The target is a haloacid dehalogenase from Chloroflexota, possibly a single domain of the full protein. The site spans a β-strand and the helices and loops around it, mixing hydrophobic side chains with charged ones.

Target sequence: MAIHAVIFDLGGTLIDWPDWDEDVLRRWGLSYDYLRAKAPDRDWPAKECYVDAMRGAELAHWQRVNTIQASATPEEVLQEGFQTLGCTVSDAELRIALDGYGQAVNGWAMVFPDAVPTLLSLRKQGYRIGLLSNTWWAAAWHNSDLATHGLDSLLDVVLYTSELPHSKPHPEVFRIVSKLLEVDPSECIMVGDRLVDDVSGALGAGMRGIWKKTPYPWPEPAHIQPTAIITHLAELLPLLETLNMQ

The starting binder is a nanobody (VHH): QVQLVESGGGLVQAGGSLRLSCAASRRIISRLAMAWFRQAPGKEREFVAKISSDGSSTTYGDSVKGRFTISRDNAEYLVYLQMDSLKPEDTAVYYCAAIYGFGRFNRERQFDYWGQGTQVTVSS

In silico complex, binder last:
């Protein structure tokens, strides 16, 4: 079956967040500073406690994604962090905390140099293009990054699991993206840096899957056989032309 | 099961304004993109407007751009369609609809959840 749609993961595939391990703690700290400034009448926990609790909630979310393919909204993640802190927060306080984190992470993402040229070339050849990202972040935060890097106008469908009932590799999220693209799953190919989430998820939904390898040590179970392996997005269009000739 | 109920329809003179509301029965609506469609007598349903689940992205049909505004209040499980500068050709039954995800295609068949509709009549 010929390929008519290409679906991309976001992080590690089209964009990345430089120095993640170092910067994520600093950005949670910035979000705390915003919270203190905008809600000064409350006795908030110390910054270190806040950062630890919110980072812990974030990591717990990823554990649930990895084990049961759960999804979460940004509100749910921050509420879990506040629960760890023993804080009951109003809707208004939660909104301020969310705004603080959204501002703290704004401008952090960097686009891979070949992302925009690759998407442009795929569109020129008539491919429909989707995005399917495991994230707890608000759509607005990611959409701001897409707009900043000129990606938003190049995507026909954008799907964040913070707005879905499940996360990759659950087959339902792949079926939703193919429905929105109006292309049968057998005509779709997923491109992502995670062999389990992206490639096995796509294969399980009746799609093909390209593994874009990165230096990050994601799990690599041997039983998952990608359709192809690339290291740079620029390899993608020639590969698709070869696959469609077969 | 998500249930959607439209209200705010009625009779209005050309050049007037009307605000439609769509109430949802479940909190899950806050994860759904929401849309308005309309169906004039003897015609197929036409896309009017769509809004992403968090309200950050909107799309409008060409015939209503600049005149209609879609918005949402997720705390109250409500979606609105503000209709200004109404024309007789805006006369239709207006339907609220919902789907997971947000894309550039606005086909009726993509939407999983639908309301019963509310009549809007624009007199000349």
């Amino acid at each position: 079956m010929a390929i008519h749609a290409v679906i991309f993961d976001l992080g590690g595939t089209l964009i990345d967040w430089p120095d993640w391990d170092e910067d994520v703690l600093r950005r949670w700290g910035l979000s705390y500073d915003y919270l203190r400034a905008k809600a000064p009448d409350r006795d908030w926990p110390a910054k270190e406690c806040y950062v630890d609790a919110m980072r812990g909630a974030e990591l717990a979310h990823w554990q649930r994604v990895n084990t049961i393919q759960a999804s979460a909204t940004p509100e749910e993640v921050l509420q879990e962090g506040f629960q760890t802190l023993g804080c009951t927060v109003s809707d208004a306080e939660l909104r301020i905390a969310l705004d603080g984190y959204g501002q703290a992470v704004n401008g952090w993402a960097m686009v891979f140099p070949d992302a925009v040229p690759t998407l442009l070339s795929l569109r020129k050849q008539g491919y429909r293009i989707g995005l399917l990202s495991n994230t707890w972040w608000a759509a607005a935060w990611h959409n701001s990054d897409l707009a900043t890097h000129g990606l938003d106008s190049l995507l026909d469908v954008v799907l964040y699991t913070s707005e879905l009932p499940h996360s990759k590799p659950h087959p339902e999220v792949f079926r939703i993206v193919s429905k929105l693209l109006e292309v049968d799953p057998s005509e779709c190919i997923m491109v992502g840096d995670r062999l389990v989430d992206d490639v096995s998820g796509a294969l399980g939904a009746g799609m093909r899957g390209i593994w874009k390898k990165t230096p990050y040590p994601w799990p690599e179970p041997a039983h998952i056989q990608p359709t192809a392996i690339i290291t740079h997005l620029a390899e993608l269009l020639p590969l698709l032309e070869t696959l469609n000739m077969q | 099961q998500v249930q959607l109920v439209e209200s705010g329809g009625g009779l209005v003179q050309a050049g007037g304004s009307l605000r439609l509301s769509c109430a949802a029965s479940r909190r899950i609506i806050s994860r759904l993109a929401m849309a308005w469609f309309r169906q004039a007598p003897g015609k197929e349903r036409e896309f009017v407007a769509k809004i992403s689940s968090d309200g950050s992205s909107t799309t409008y049909g060409d015939s209503v751009k600049g005149r209609f505004t879609i918005s949402r209040d997720n705390a109250e499980y409500l979606v609105y369609l503000q209709m200004d500068s109404l024309k007789p050709e805006d006369t239709a039954v207006y339907y609220c609809a919902a789907i997971y995800g947000f894309g550039r295609f606005n086909r009726e068949r993509q939407f999983d959840y639908w309301g019963q509709g509310t009549q809007v009549t624009v007199s000349s």

All structures and outcomes here are computed rather than measured, so read every effect on binding as a prediction. Residues are numbered sequentially along each chain, without an antibody numbering scheme.

In the starting model, the binder's CDR3 reaches target D156, L164, P165 and the stretch from K179 to E182, while CDR1 and CDR2 meet target E163. Each candidate is made from the incumbent, the best design so far, and compared with it.

## Candidate 1: S53→K

The thing to know about S53→K is that it greatly weakens the predicted interaction. In the incumbent, this CDR2 serine hydrogen-bonds to target E163. Lysine might seem a natural partner for glutamate, but it is probably too long for a spot that serine already reaches. The variant cannot be placed reliably on the target, so that explanation is an inference. Serine stays.

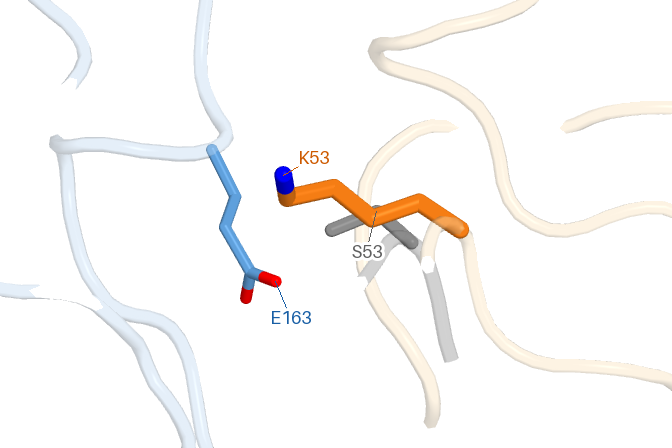
S53→K beside target E163, with the old side chain in gray, the new one in orange and target residues in blue. The close-ups each come from a single predicted structure, whose polar contacts are dashed; a bond that most other predictions lack is treated as absent in the text.

## Candidate 2: G103→H

G103→H, within CDR3, strongly disfavors binding in the model. The glycine only grazes target D156 and V157, and histidine yields no trustworthy arrangement of the complex. A residue with little contact can still matter: the ring may lack room or may disturb the loop's shape. The swap is dropped.

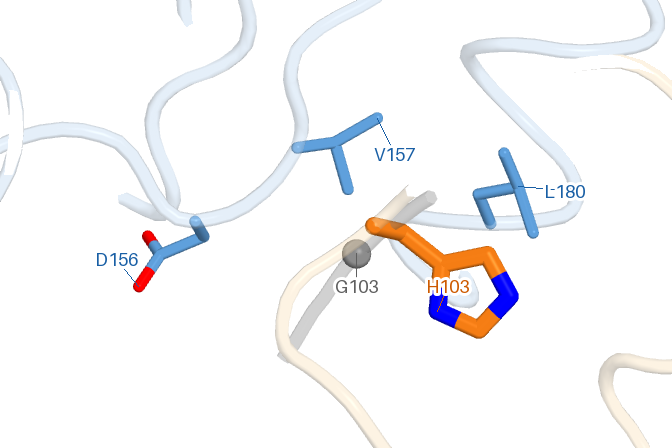
G103→H with target D156, V157 and L180.

## Candidate 3: G103→K

Carrying G103→K, the binder is predicted to bind far worse than the incumbent. Target D156 offers a nearby negative charge, but no dependable binding geometry emerges to support a salt bridge. Together with the histidine result, this suggests that large side chains fit poorly here. Glycine remains.

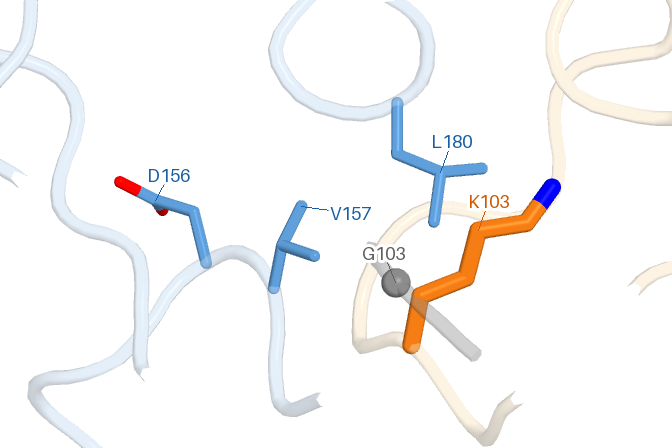
G103→K with target D156, V157 and L180.

## Candidate 4: F102→W

F102→W strengthens the modelled interaction with the target. The CDR3 phenylalanine only brushes target V157, V158 and L180, whereas the tryptophan makes a backbone-to-backbone hydrogen bond with V158. Since that bond involves no side-chain atoms, the larger ring plausibly helps by settling the loop against the target strand. This candidate becomes the incumbent.

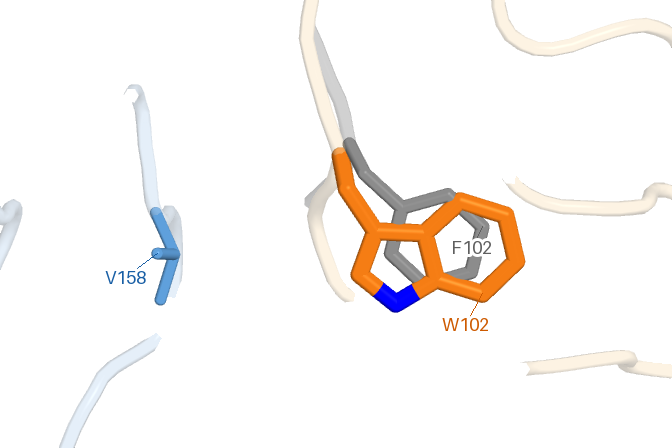
F102→W beside target V158.

## Candidate 5: S57→W and I99→Y

Together, S57→W in CDR2 and I99→Y in CDR3 favor binding in the prediction. Serine 57 has no lasting contact, while tryptophan lies against target N143, L146, D152 and V158. Position 99 rests on target L180 both before and after.

Elsewhere, binder D54 gains packing with target A140 and a hydrogen bond to N143, and binder Q110 picks up a hydrogen bond to target E182. Binder R31 loses its salt bridge with target E76 and its hydrogen bonds to S71 and the L164 backbone. The surface covered by the broad indole ring is a plausible source of the gain, but neither swap is tested alone. Both carry forward.

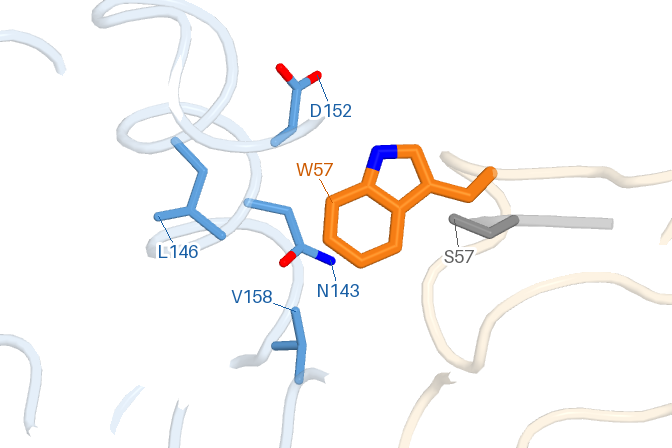
S57→W with target N143, L146, D152 and V158.

## Candidate 6: R27→G

With R27→G, the binder is expected to bind much like the incumbent. This CDR1 arginine makes only glancing contact with target D91, and glycine makes none that persists. The opposite charges apparently meet too loosely to contribute much. The incumbent keeps its arginine.

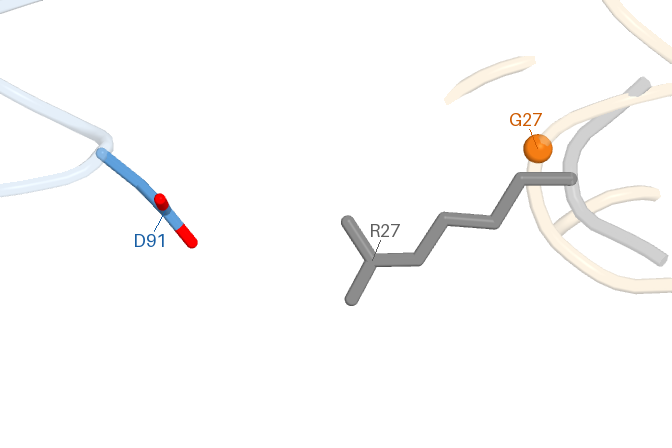
R27→G near target D91.

## Candidate 7: G103→T

The point about G103→T is that it leaves predicted binding about where it was. In place of glycine's faint contact with target D156 and V157, threonine sits against L180 and hydrogen-bonds to its backbone. Binder F105 and Q110 also gain packing with target D156 and E182, respectively. The position seems to admit a compact side chain, unlike histidine or lysine, though the contacts do not explain why these additions bring no benefit. The swap is not kept.

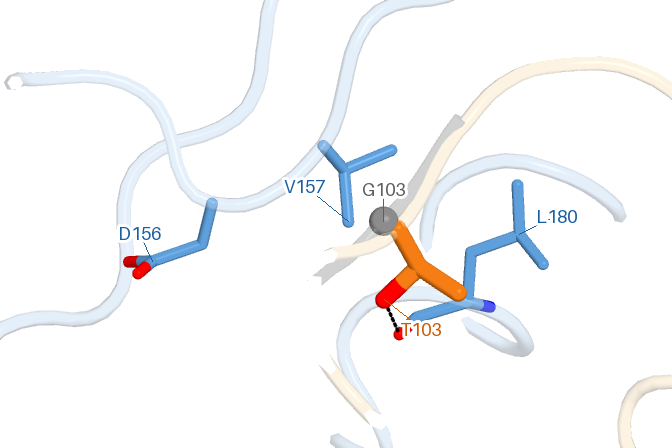
G103→T with target D156, V157 and L180.

## Candidate 8: R31→A and W57→L

R31→A in CDR1, paired with W57→L in CDR2, disfavors binding in the model. Alanine retains arginine's contact with target E163 but loses T73. Leucine holds none of tryptophan's contacts with target N143, L146, D152 and V158. Binder D54 also loses its hydrogen bond to target N143, while binder Y100 gains contact with target I176.

Losing the aromatic surface is a likely cost, since leucine is hydrophobic but has less reach. The paired swaps leave each one's share uncertain, and neither is retained.

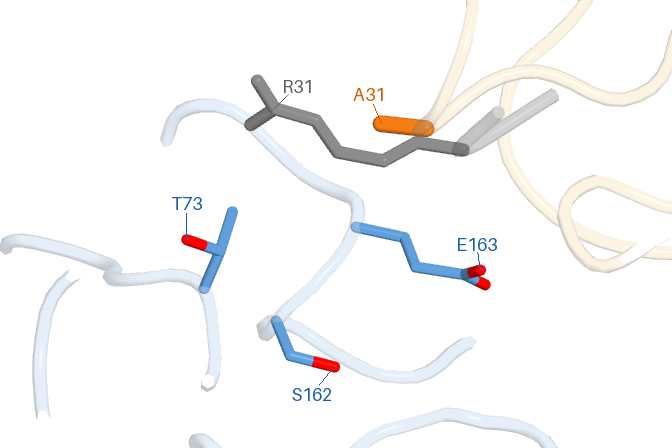
R31→A with target T73, S162 and E163.

## Candidate 9: G101→V

Carrying G101→V, the binder has far worse predicted binding than the incumbent. This CDR3 glycine lightly touches target V158, L159 and L180, a hydrophobic setting that might appear to suit valine. Yet the variant has no reliable placement. A branched side chain may crowd the strand or distort the backbone next to binder W102 and its hydrogen bond. Glycine stays.

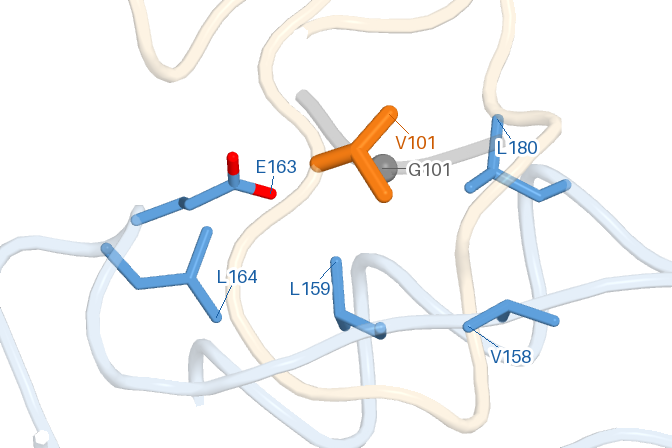
G101→V laid onto the earlier design's pose, with target V158, L159, E163, L164 and L180.

## Candidate 10: R31→F

R31→F leaves the computed strength of the interaction essentially alone. Phenylalanine lies against target T73 and E163, just as arginine does. This suggests that, in the incumbent, the CDR1 position has no particular need for positive charge despite the nearby glutamate. Arginine is retained.

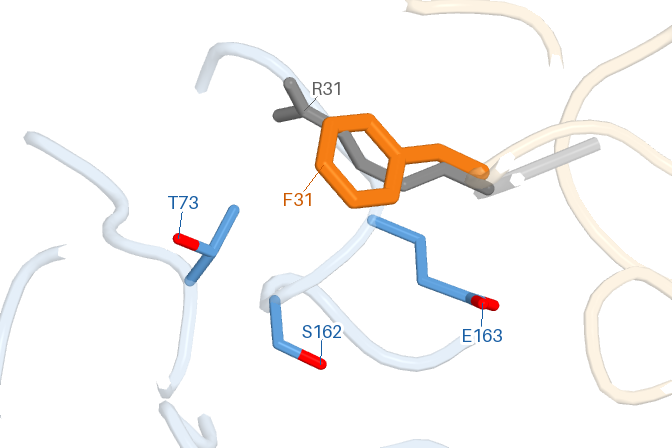
R31→F with target T73, S162 and E163.

## Candidate 11: F105→W

F105→W, within CDR3, has a roughly neutral influence on predicted binding. Both rings contact target R128 and L181, and tryptophan trades E182 for D156. The larger ring seems to shift the contact without improving it, so the incumbent stands.

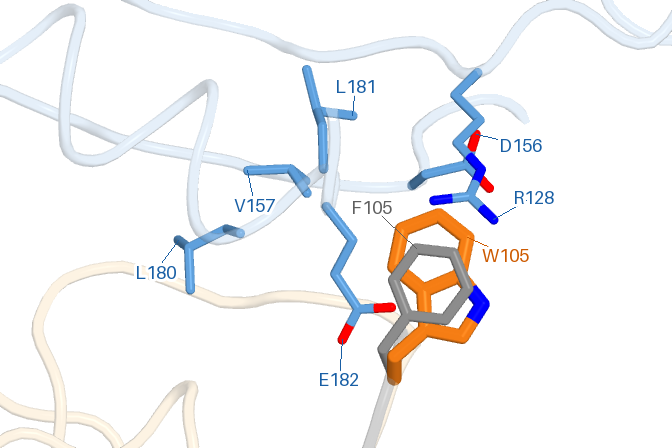
F105→W with target R128, D156, V157, L180, L181 and E182.

## Candidate 12: D54→W

With D54→W, the binder is predicted to bind worse than the incumbent. The CDR2 aspartate sits against target A140 and hydrogen-bonds to N143. Tryptophan touches A139 and N143 on the same helix but lacks that bond. A short hydrogen-bond acceptor appears to suit this spot better than aromatic bulk, and aspartate stays.

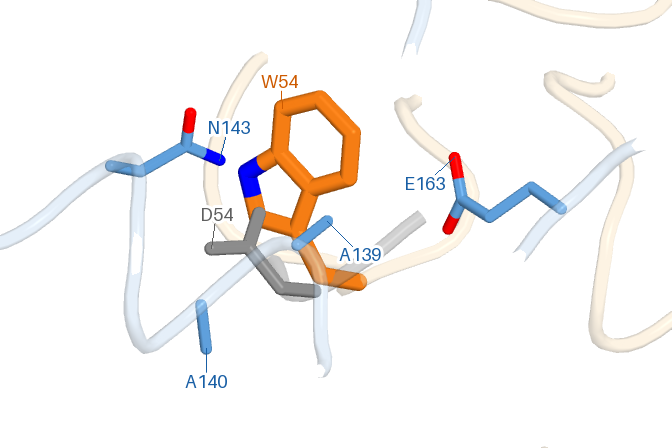
D54→W with target A139, A140, N143 and E163.

## Candidate 13: Q110→L

The thing to know about Q110→L is that it strengthens the predicted interaction. The CDR3 glutamine rests on target L180 and hydrogen-bonds to its backbone and to E182. Leucine gives up those bonds, packs along target K179, L180 and E182, and hydrogen-bonds through its own backbone to K179. Lysine and glutamate have nonpolar stems beneath their charged tips, and covering these may repay the lost polar contacts. This candidate becomes the incumbent.

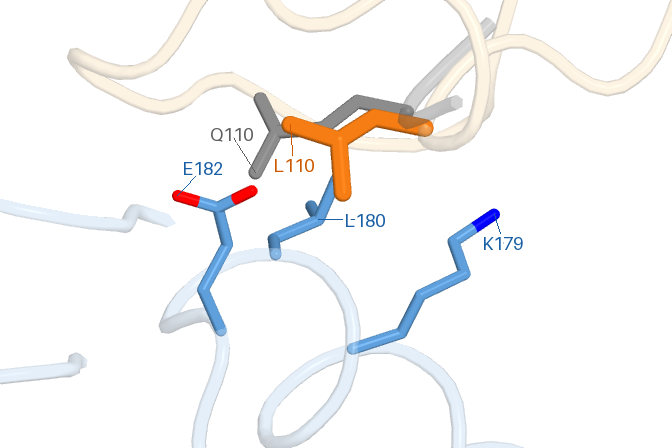
Q110→L with target K179, L180 and E182.

## Candidate 14: Y99→R and Y100→V

Y99→R and Y100→V, both in CDR3, are together about neutral for modelled binding. Arginine keeps position 99 against target L180. Valine retains target L164 and gains I176, but loses the tyrosine's contacts with E163 and P165. Binder L110 loses its hydrogen bond to target K179 and its packing with L180, and binder R104 comes near the similarly charged target R123. The contacts do not explain why these changes cost so little. Neither swap is kept.

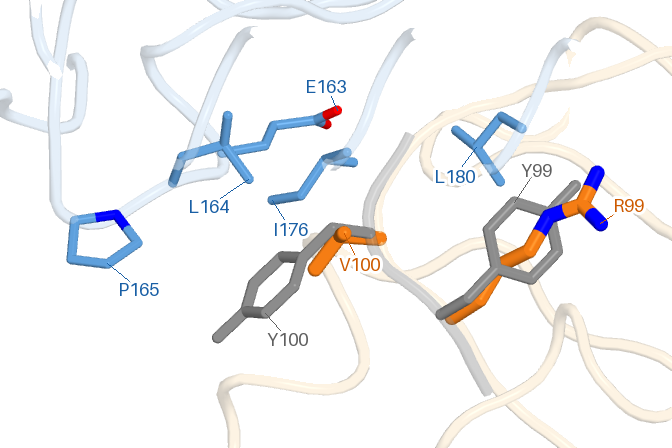
Y99→R and Y100→V with target E163, L164, P165, I176 and L180.

## The resulting design

The best design is candidate 13, which carries S57→W, I99→Y, F102→W and Q110→L. It is predicted to bind far better than the starting nanobody, and its interface is modelled with confidence.

Final sequence: QVQLVESGGGLVQAGGSLRLSCAASRRIISRLAMAWFRQAPGKEREFVAKISSDGSWTTYGDSVKGRFTISRDNAEYLVYLQMDSLKPEDTAVYYCAAYYGWGRFNRERLFDYWGQGTQVTVSS

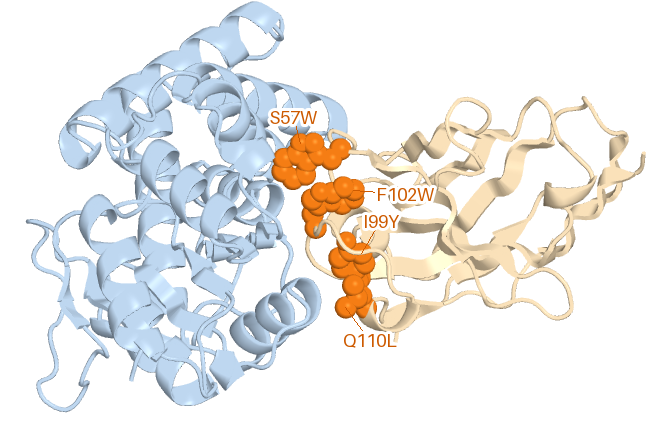
The whole final complex, with the target in pale blue, the binder in pale orange and side chains that differ from the start as orange spheres.

## What the target wants

The predictions favor a CDR3 that pairs with the target's backbone, through binder W102 at target V158 and binder R104 at target D156. They also favor leucine at binder position 110, lying along target K179, L180 and E182. Either phenylalanine or tryptophan serves at binder position 105, while positions 31, 99 and 100 tolerate some variety. Binder R104 forms a salt bridge with target D156, binder R107 and R109 with target E182, and binder D112 with target K179, though no swap tests these.

In CDR2, the favored combination is small hydrogen-bonding residues at 53 and 54, facing target E163 and N143, and a broad aromatic at 57, whose support comes only from paired swaps.

The predictions argue against lysine at binder position 53, tryptophan at 54, valine at 101, and histidine or lysine at 103. Glycine is the safest choice at 101, and glycine or threonine at 103.